# Side-chain replacements in a nanobody against ExbD

The target is the biopolymer transporter ExbD from the Telluria group: MDDSLHVRVTDDETISIDGRVMAGNAELVDALRSALRDNPNVALVIEPVKPEHYAGVAKVIYASQRAGVPVENLRYATGNA

The starting nanobody, numbered sequentially rather than by an antibody scheme: EVQLLESGGGEVQPGGSLRLSCAASGFTISNYISSWYRQAPGKQREWVSTILSSGSTGYAESVKGRFTISRDNAKNTLYLQMSSLRAEDTAVYYCATWNFRGSRLSHPNIVYWGQGTLVTVKP

Computed backbone of the complex, before any changes:
């Protein structure tokens, strides 16, 4: 099974993991920290629904770096044109 | 072609200041997220600071209050103003730009890196 965590960016204000919408940046950081404790090598896949949701993607990138996700483990979803 | 070129590194005494520059070419830096990272000998690359396209900034706890990230859109250049430098800040500093705007590769590089500039803070 692939060791990845998918973070969906529905719009610039709506970020979810496994269908659960994050209440804010603090909850997102906590979720990412928990995933890192469970698997330090977790791949974080950032999935914007639309390519123009740059602010939402930026929030995920920022939260990931505060949580300590290695840059090398960040991925961008390839199916989004 | 995307290129990032760091400059401004050097030797400095503890408590001193330096300003690092990162000249971007091949893209408009203000449309992207840009970050500074550093890597000390024998250590993993460490996140230092990020500036969002909106202009909002964030910092690692170890540098908060001492370092300032900024951007000059007319010069297409990212900066890191470092002050109150300590021996633990000695590292190669890299600028990075986050490529979230359209990579279609199977394993897209989400980050483009500069070559790095060395900062040495004397013990």
């Amino acid at each position: 099974m692939d060791d990845s965590l998918h973070v969906r960016v529905t719009d610039d204000e709506t970020i979810s993991i496994d269908g659960r919408v994050m209440a804010g940046n603090a909850e997102l950081v906590d979720a990412l920290r928990s995933a890192l404790r469970d698997n330090p090598n977790v791949a974080l896949v950032i999935e914007p629904v639309k390519p123009e949701h740059y602010a939402g993607v930026a929030k995920v990138i920022y939260a990931s770096q505060r949580a300590g996700v290695p840059v090398e483990n960040l991925r961008y979803a390839t199916g989004n044109a | 072609e995307v290129q990032l070129l760091e400059s401004g590194g050097g030797e400095v005494q503890p408590g001193g200041s330096l300003r690092l520059s990162c000249a971007a070419s091949g893209f408009t830096i203000s449309n992207y997220i840009s970050s500074w990272y550093r890597q000390a000998p024998g250590k993993q690359r460490e996140w230092v600071s990020t500036i969002l396209s909106s202009g909002s900034t964030g910092y690692a706890e170890s540098v908060k209050g001492r370092f300032t990230i900024s951007r000059d859109n007319a010069k297409n250049t990212l900066y890191l103003q470092m002050s109150s430098l300590r021996a633990e800040d000695t590292a190669v500093y890299y600028c990075a730009t986050w490529n979230f705007r359209g990579s279609r590769l199977s394993h897209p590089n989400i980050v483009y890196w500069g070559q790095g500039t060395l900062v040495t803070v004397k013990p």

None of these binders was made or tested, so structures and outcomes alike are predictions.

1. Methionine in place of Ser106 and phenylalanine in place of Ile110, both in the binder's CDR3, seem to leave predicted affinity intact. Ser106 has no stable contact, and methionine only grazes the target's Leu74–Ala77 strand. Phenylalanine keeps isoleucine's packing against target Leu74 and Tyr76 but loses Arg75. The added bulk apparently buys little, and the starting design remains the running best.

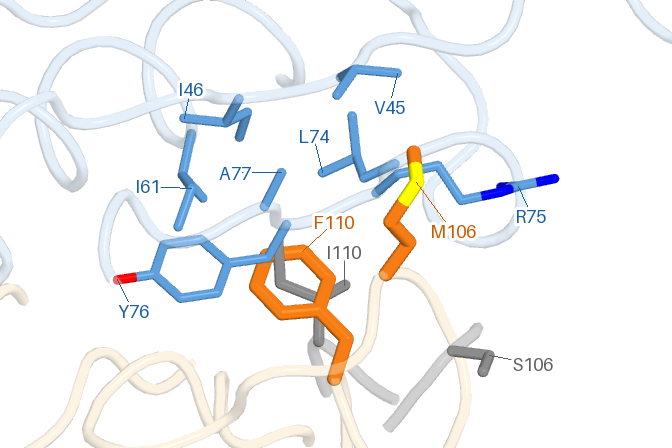
Phe110 and Met106 near target Leu74, Arg75 and Tyr76, with old side chains gray, new ones orange and target residues blue. Throughout, dashed lines are the polar contacts of just the one model drawn; the text counts only contacts that most of the models share.

2. All told, the variant with serine in place of Ile33 (CDR1), phenylalanine in place of Leu52 (CDR2) and tyrosine in place of Phe100 (CDR3) is predicted to bind more weakly. In the running best, Ile33 and Leu52 cover the target's helical Ala58, while Phe100 meets target Tyr54, Val57 and Tyr76. The variant cannot be placed reliably, so lost hydrophobic cover is only a possible cause.

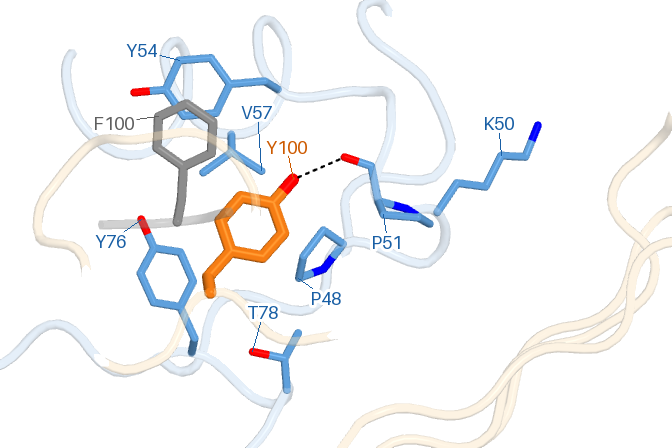
Tyrosine replacing Phe100, near target Tyr54, Val57 and Tyr76.

3. Threonine in place of Phe100 and serine in place of His107, both in CDR3: a predicted improvement on the running best. Threonine keeps target Val57 but gives up Tyr54 and Tyr76, including a backbone hydrogen bond to the latter. Neither residue at 107 has a steady partner. The contacts do not explain the gain, but both replacements carry forward.

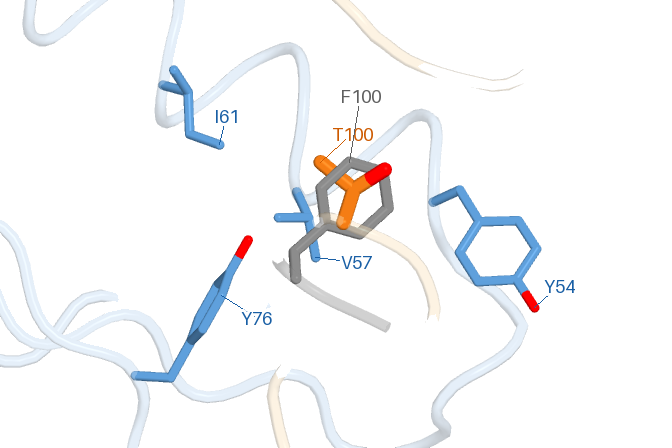
Threonine replacing Phe100, near target Tyr54, Val57, Ile61 and Tyr76.

4. Serine in place of Arg101 and glycine in place of Ser103, again in CDR3, seem to diminish predicted affinity sharply. Arg101 lies against target Tyr54, whereas Ser103 makes no lasting contact. No dependable pose emerges for the variant. Shortening the arginine may uncover the tyrosine ring, and glycine may loosen the loop.

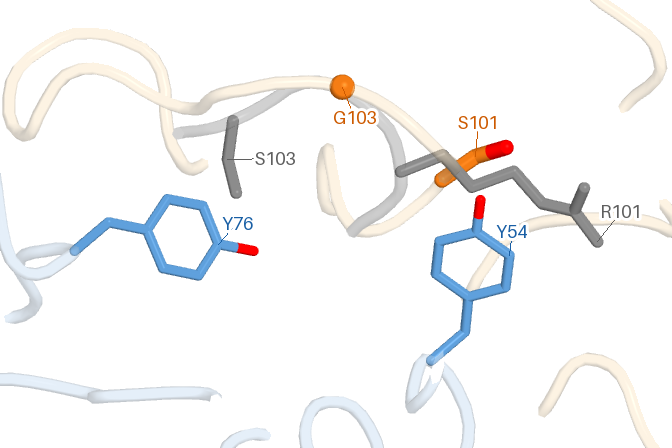
Ser101 and Gly103 overlaid on the earlier pose, with target Tyr54 and Tyr76.

5. Overall, the CDR3 variant with phenylalanine in place of Trp98 and leucine in place of Thr100 is expected to bind about as well as the running best. The smaller ring retains target Ile61 and Val71 but loses Gln65 and Leu74, while leucine trades Val57 for Tyr54 and Ala58. Gains and losses may cancel, and the pair is not adopted at this step.

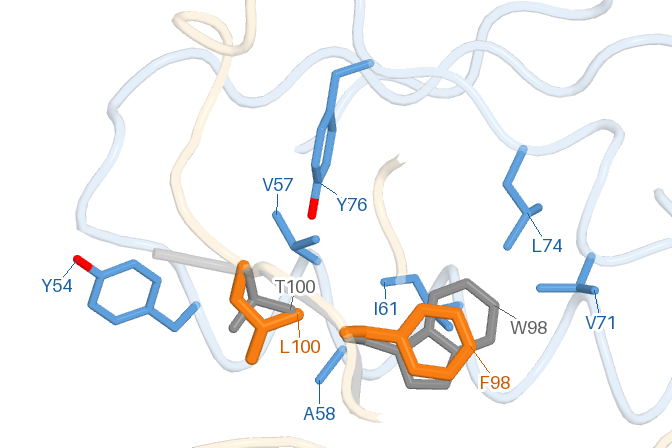
The Phe98 and Leu100 replacements, with target Tyr54, Ala58, Ile61 and Val71.

6. Phenylalanine in place of Trp98 and lysine in place of Ile110: a large predicted regression from the running best. Both original side chains rest on target Leu74, and Ile110 also meets Arg75 and Tyr76. Lysine could bring an unfavorable positive charge near that arginine, but the variant's pose is uncertain and neither replacement is isolated.

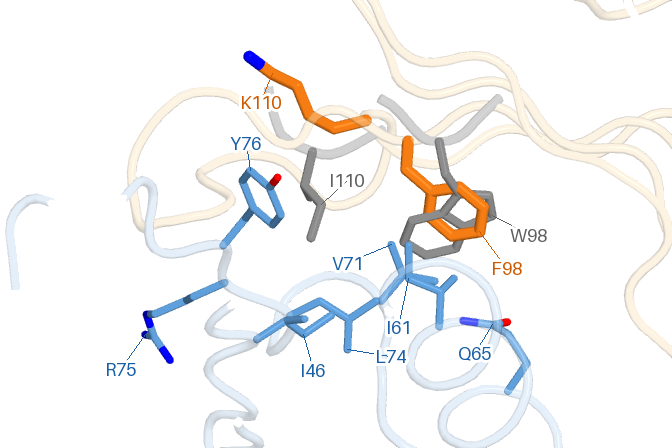
The Phe98 and Lys110 replacements, with target Ile61, Val71, Leu74 and Arg75.

7. Tyrosine in place of Gly58 (CDR2) and phenylalanine in place of Ser103 appear to lower predicted affinity. Tyrosine packs against target Tyr62, which glycine only brushes, and phenylalanine just reaches target Thr78. Binder Ser35, Trp47 and Thr50 gain hydrogen bonds to target Gln65. However, binder Ile33, Trp47 and Thr50 lose their packing with target Ile61, Arg66 and Tyr62, respectively, which may outweigh those gains.

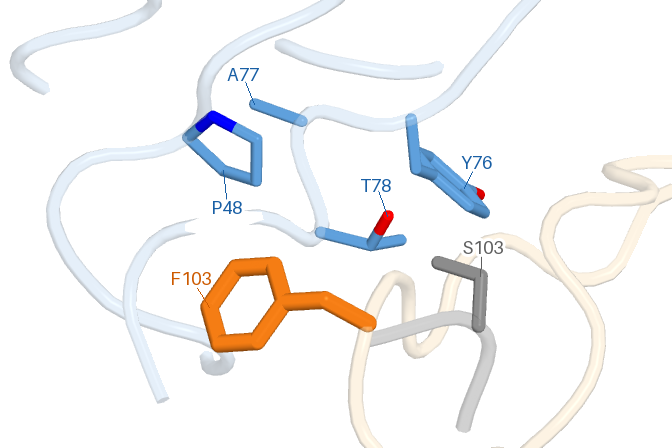
Phenylalanine replacing Ser103, near target Tyr76, Ala77 and Thr78.

8. All told, the variant with alanine in place of Gly58 and valine in place of Ile110 is predicted to bind far more weakly. Gly58 skims target Tyr62 and Ile110 lies along the target strand, but their replacements cannot be located with confidence. The contacts leave so large a penalty for such modest changes unexplained.

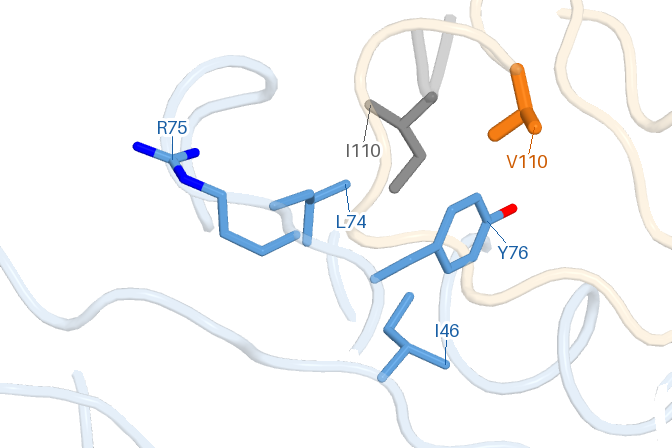
Valine replacing Ile110, overlaid on the earlier pose beside target Leu74, Arg75 and Tyr76.

9. With leucine in place of Trp98 and lysine in place of Arg104 in CDR3, the prediction is a steep regression from the running best. Trp98 spans target Ile61, Gln65, Val71 and Leu74, while Arg104 has no regular partner. Losing the aromatic ring between the target's helices and strand is the likelier cause, although there is no trustworthy pose to check.

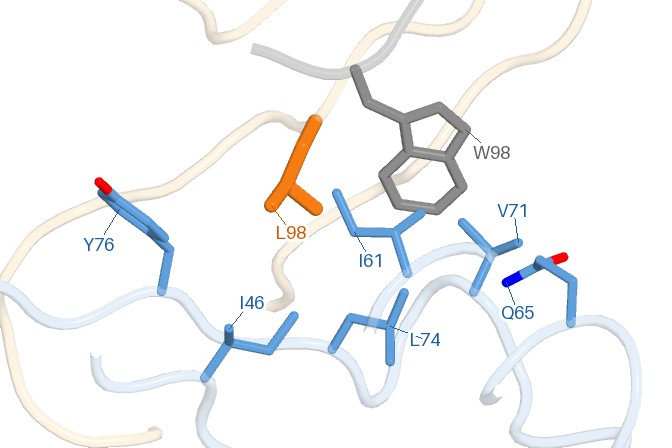
Leucine replacing Trp98, among target Ile61, Gln65, Val71 and Leu74.

10. Threonine in place of Arg104, proline in place of Asn109 and glutamate in place of Ile110, all in CDR3, seem to enhance predicted affinity. The pose shifts, and position 109, previously unengaged, takes over Ile110's packing against target Leu74, Arg75 and Tyr76. Thr104 and Glu110 make no steady contact. Target Gln65 loses its contact with binder Trp98 but gains hydrogen bonds with Ser35, Trp47 and Thr50. Proline may stiffen the loop while offering the strand a nonpolar ring, though the credit belongs to the set. All three carry forward.

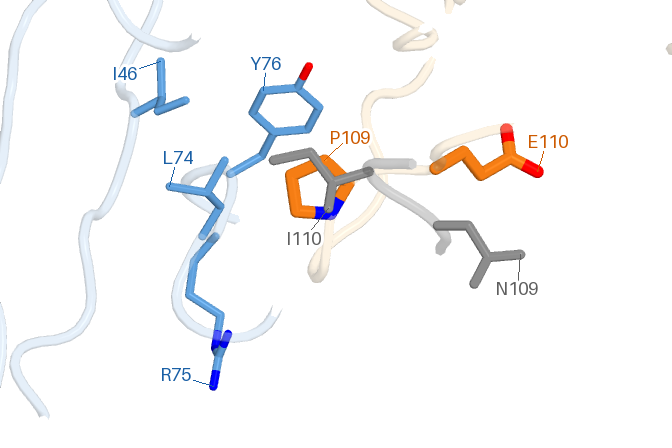
The Pro109 and Glu110 replacements, with target Leu74, Arg75 and Tyr76.

11. Taken together, phenylalanine in place of Trp98, histidine in place of Ser107 and asparagine in place of Pro109 give much weaker predicted binding. In the running best, Ser107 now packs against target Tyr76 and hydrogen-bonds to its backbone, while Pro109 covers the same strand. The variant finds no convincing pose. With Ile110 already gone, these reversions may leave the strand poorly held.

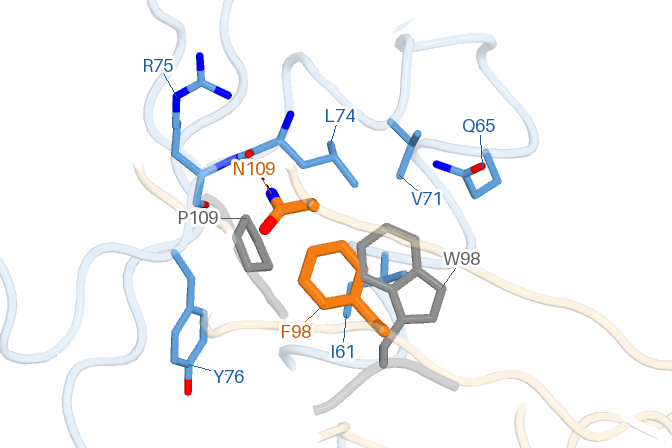
The Phe98 and Asn109 replacements, with target Ile61, Val71, Leu74 and Tyr76.

12. Glutamate in place of Gly58 and tyrosine in place of Pro109: a large computed regression from the running best. The first adds charge beside target Tyr62, and the second swaps the compact ring on the target strand for a bulky, rotatable one. Either could disturb the fit, but the complex is too uncertain to show new contacts.

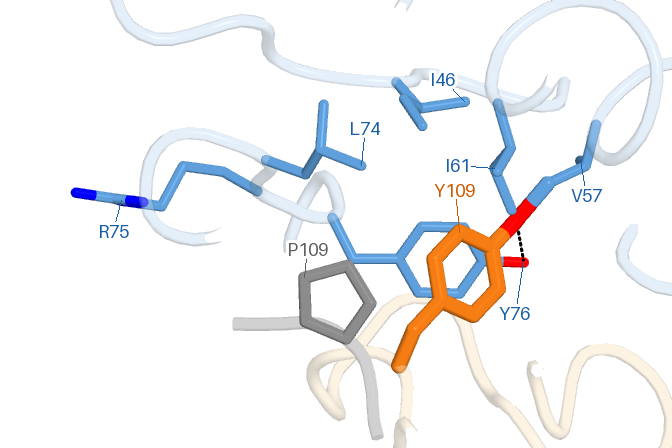
Tyrosine replacing Pro109, near target Leu74, Arg75 and Tyr76.

13. Tryptophan in place of Thr50 (CDR2), leucine in place of Gly58 and isoleucine in place of Ser107 seem to diminish predicted affinity greatly. Thr50 hydrogen-bonds to target Gln65, and Ser107 to the backbone of target Tyr76. Without a reliable pose, I can only infer that losing these small polar residues, or crowding target Tyr62, is costly.

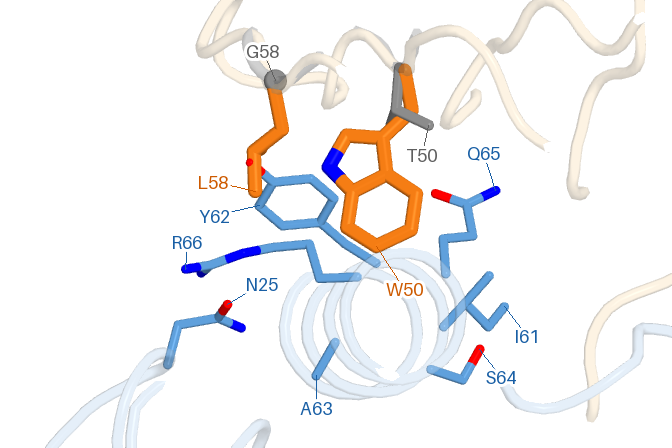
Trp50 and Leu58 overlaid on the earlier pose, with target Tyr62, Gln65 and Arg66.

14. All told, the CDR2 variant with asparagine in place of Thr50 and threonine in place of Gly58 is expected to bind far more weakly. Asparagine preserves the hydrogen bond to target Gln65, but packing against Tyr62 passes from binder position 50 to 58. Binder Ile33 also loses target Ile61, and Pro109 loses target Arg75. Keeping that hydrogen bond is apparently not enough when the surrounding fit changes.

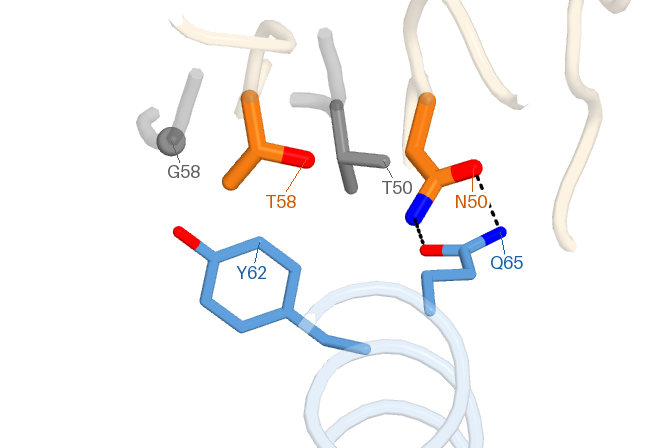
The Asn50 and Thr58 replacements, with target Tyr62 and Gln65.

15. Phenylalanine in place of Trp98 and leucine in place of Thr100: a predicted improvement on the running best. Phenylalanine holds target Ile61 and Val71 while releasing Leu74, which binder Pro109 still covers, although the proline loses Arg75. Leucine keeps threonine's contact with target Val57 and adds Tyr54 and Ala58. The same pair is neutral in step 5, where Val57 is lost, so the shifted pose may seat leucine better along the helix. Both carry forward.

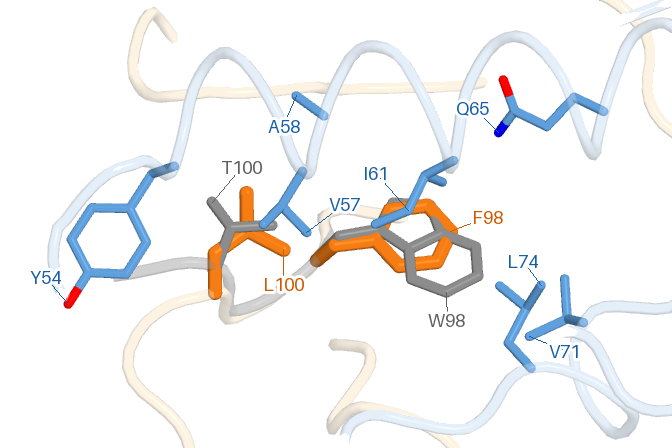
The Phe98 and Leu100 replacements, with target Tyr54, Val57, Ala58, Ile61 and Val71.

16. Tryptophan in place of Leu100 and glutamate in place of Ser107 appear to cut modelled affinity severely. Tryptophan retains target Tyr54 and Ala58 but exchanges Val57 for Ile61. Serine lightly touches target Leu74 through Tyr76, whereas glutamate only brushes Thr78. The larger side chains may seat the loop less well.

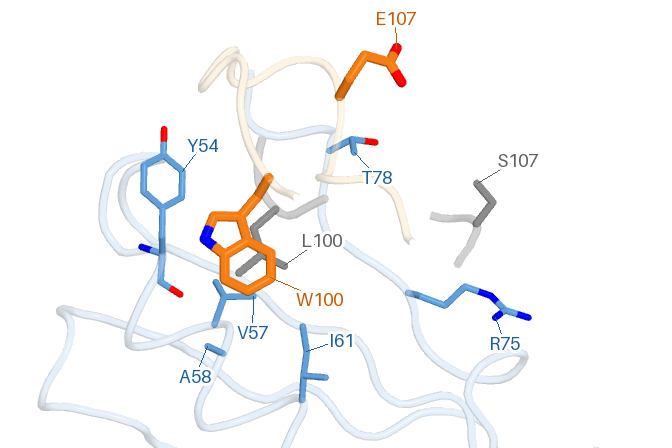
The Trp100 and Glu107 replacements, with target Tyr54, Ala58, Ile61 and Thr78.

17. Overall, the CDR3 variant with tryptophan in place of Leu100, leucine in place of Thr104 and tyrosine in place of Ser106 is predicted to bind more weakly. Tryptophan gains target Ile61 and Tyr76 but loses Ala58, and position 104 stays peripheral. Tyrosine turns a glancing contact with target Tyr76 into a backbone-to-backbone hydrogen bond and packs against target His6 and Val45. Binder Leu52, meanwhile, leaves target Tyr62, so the new contacts may come at the expense of the helix fit.

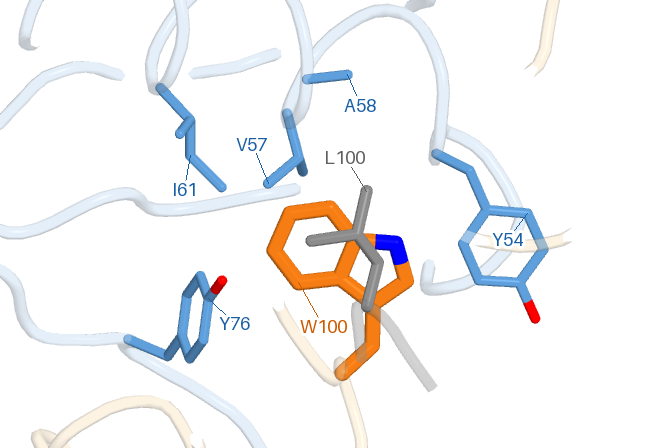
Tryptophan replacing Leu100, among target Tyr54, Val57, Ala58, Ile61 and Tyr76.

18. With glycine in place of Ser106 and glutamine in place of Pro108 in CDR3, the prediction is a large regression from the running best. Both original residues only skim the target strand, as does the glycine. Glutamine gains a hydrogen bond to the backbone of target Glu72, but binder Ser35, Trp47 and Thr50 lose theirs to Gln65. A more flexible loop may unsettle distant parts of the interface.

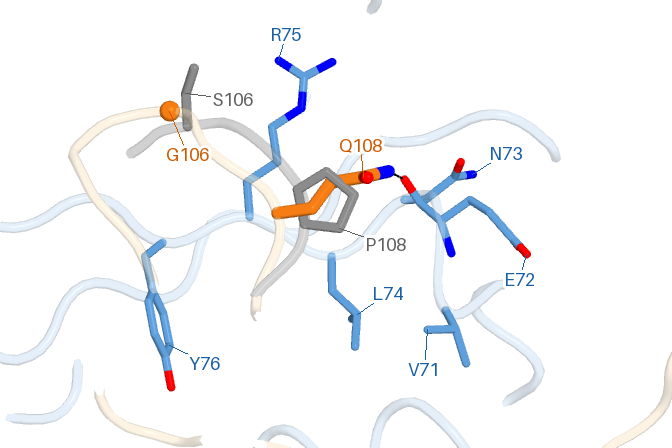
The Gly106 and Gln108 replacements, with target Glu72, Leu74, Arg75 and Tyr76.

19. Tryptophan in place of Leu52, tyrosine in place of Phe98 and isoleucine in place of Ser107 seem to diminish predicted affinity drastically. Leu52 rests on target Tyr62, Phe98 on Ile61 and Val71, and Ser107 grazes the strand. Extra bulk, or a hydroxyl facing that nonpolar patch, could be responsible, but the variant has no credible pose to distinguish them.

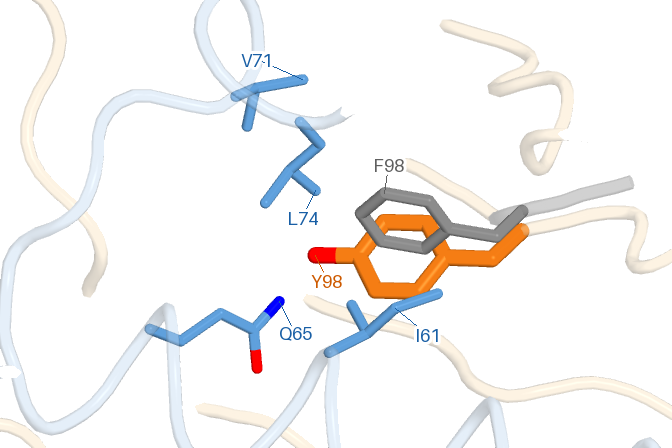
Tyrosine replacing Phe98, overlaid on the earlier pose with target Ile61, Gln65, Val71 and Leu74.

The overall best is the design from step 15: EVQLLESGGGEVQPGGSLRLSCAASGFTISNYISSWYRQAPGKQREWVSTILSSGSTGYAESVKGRFTISRDNAKNTLYLQMSSLRAEDTAVYYCATFNLRGSTLSSPPEVYWGQGTLVTVKP

It carries Phe98, Leu100, Thr104, Ser107, Pro109 and Glu110, has a confidently modelled interface, and is predicted to bind far better than the start.

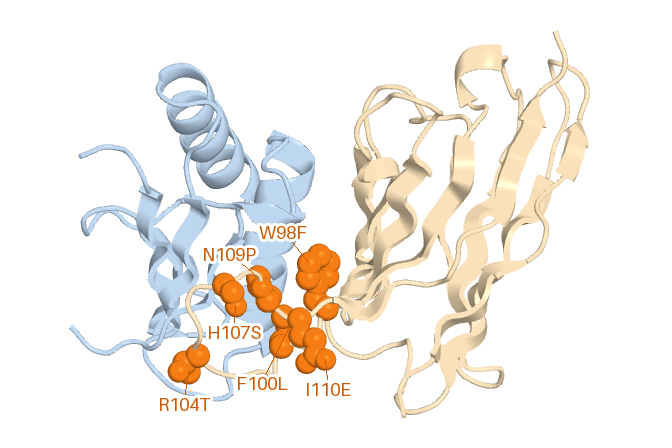
The final complex, with the target pale blue, the binder pale orange and side chains that differ from the start as orange spheres.

The predictions favor close-fitting nonpolar cover of the target's helices. Binder Leu100 lies over Tyr54, Val57 and Ala58, an aromatic ring at binder position 98 meets Ile61 and Val71, and binder Ile33 and Leu52 share Tyr62. Binder Tyr32 and Arg101 also pack against target Tyr54. The polar center is target Gln65, hydrogen-bonded by binder Ser35, Thr50 and the framework's Tyr37 and Trp47, while framework Arg45 forms a salt bridge with target Glu72.

Along the target strand, they favor a compact proline at binder position 109 against Leu74 and Tyr76, with the backbone of binder Leu105 bonded to that of Tyr76.

They disfavor variants that add a side chain at binder Gly58, put tryptophan at 100 or leucine or tyrosine at 98, or replace Thr50, Arg101, Pro108 or Pro109. Each of those changes comes with other replacements, so none is individually shown to be the cause. Extra contacts alone do not ensure stronger predicted binding, and a neutral replacement can be worth revisiting once the pose has moved.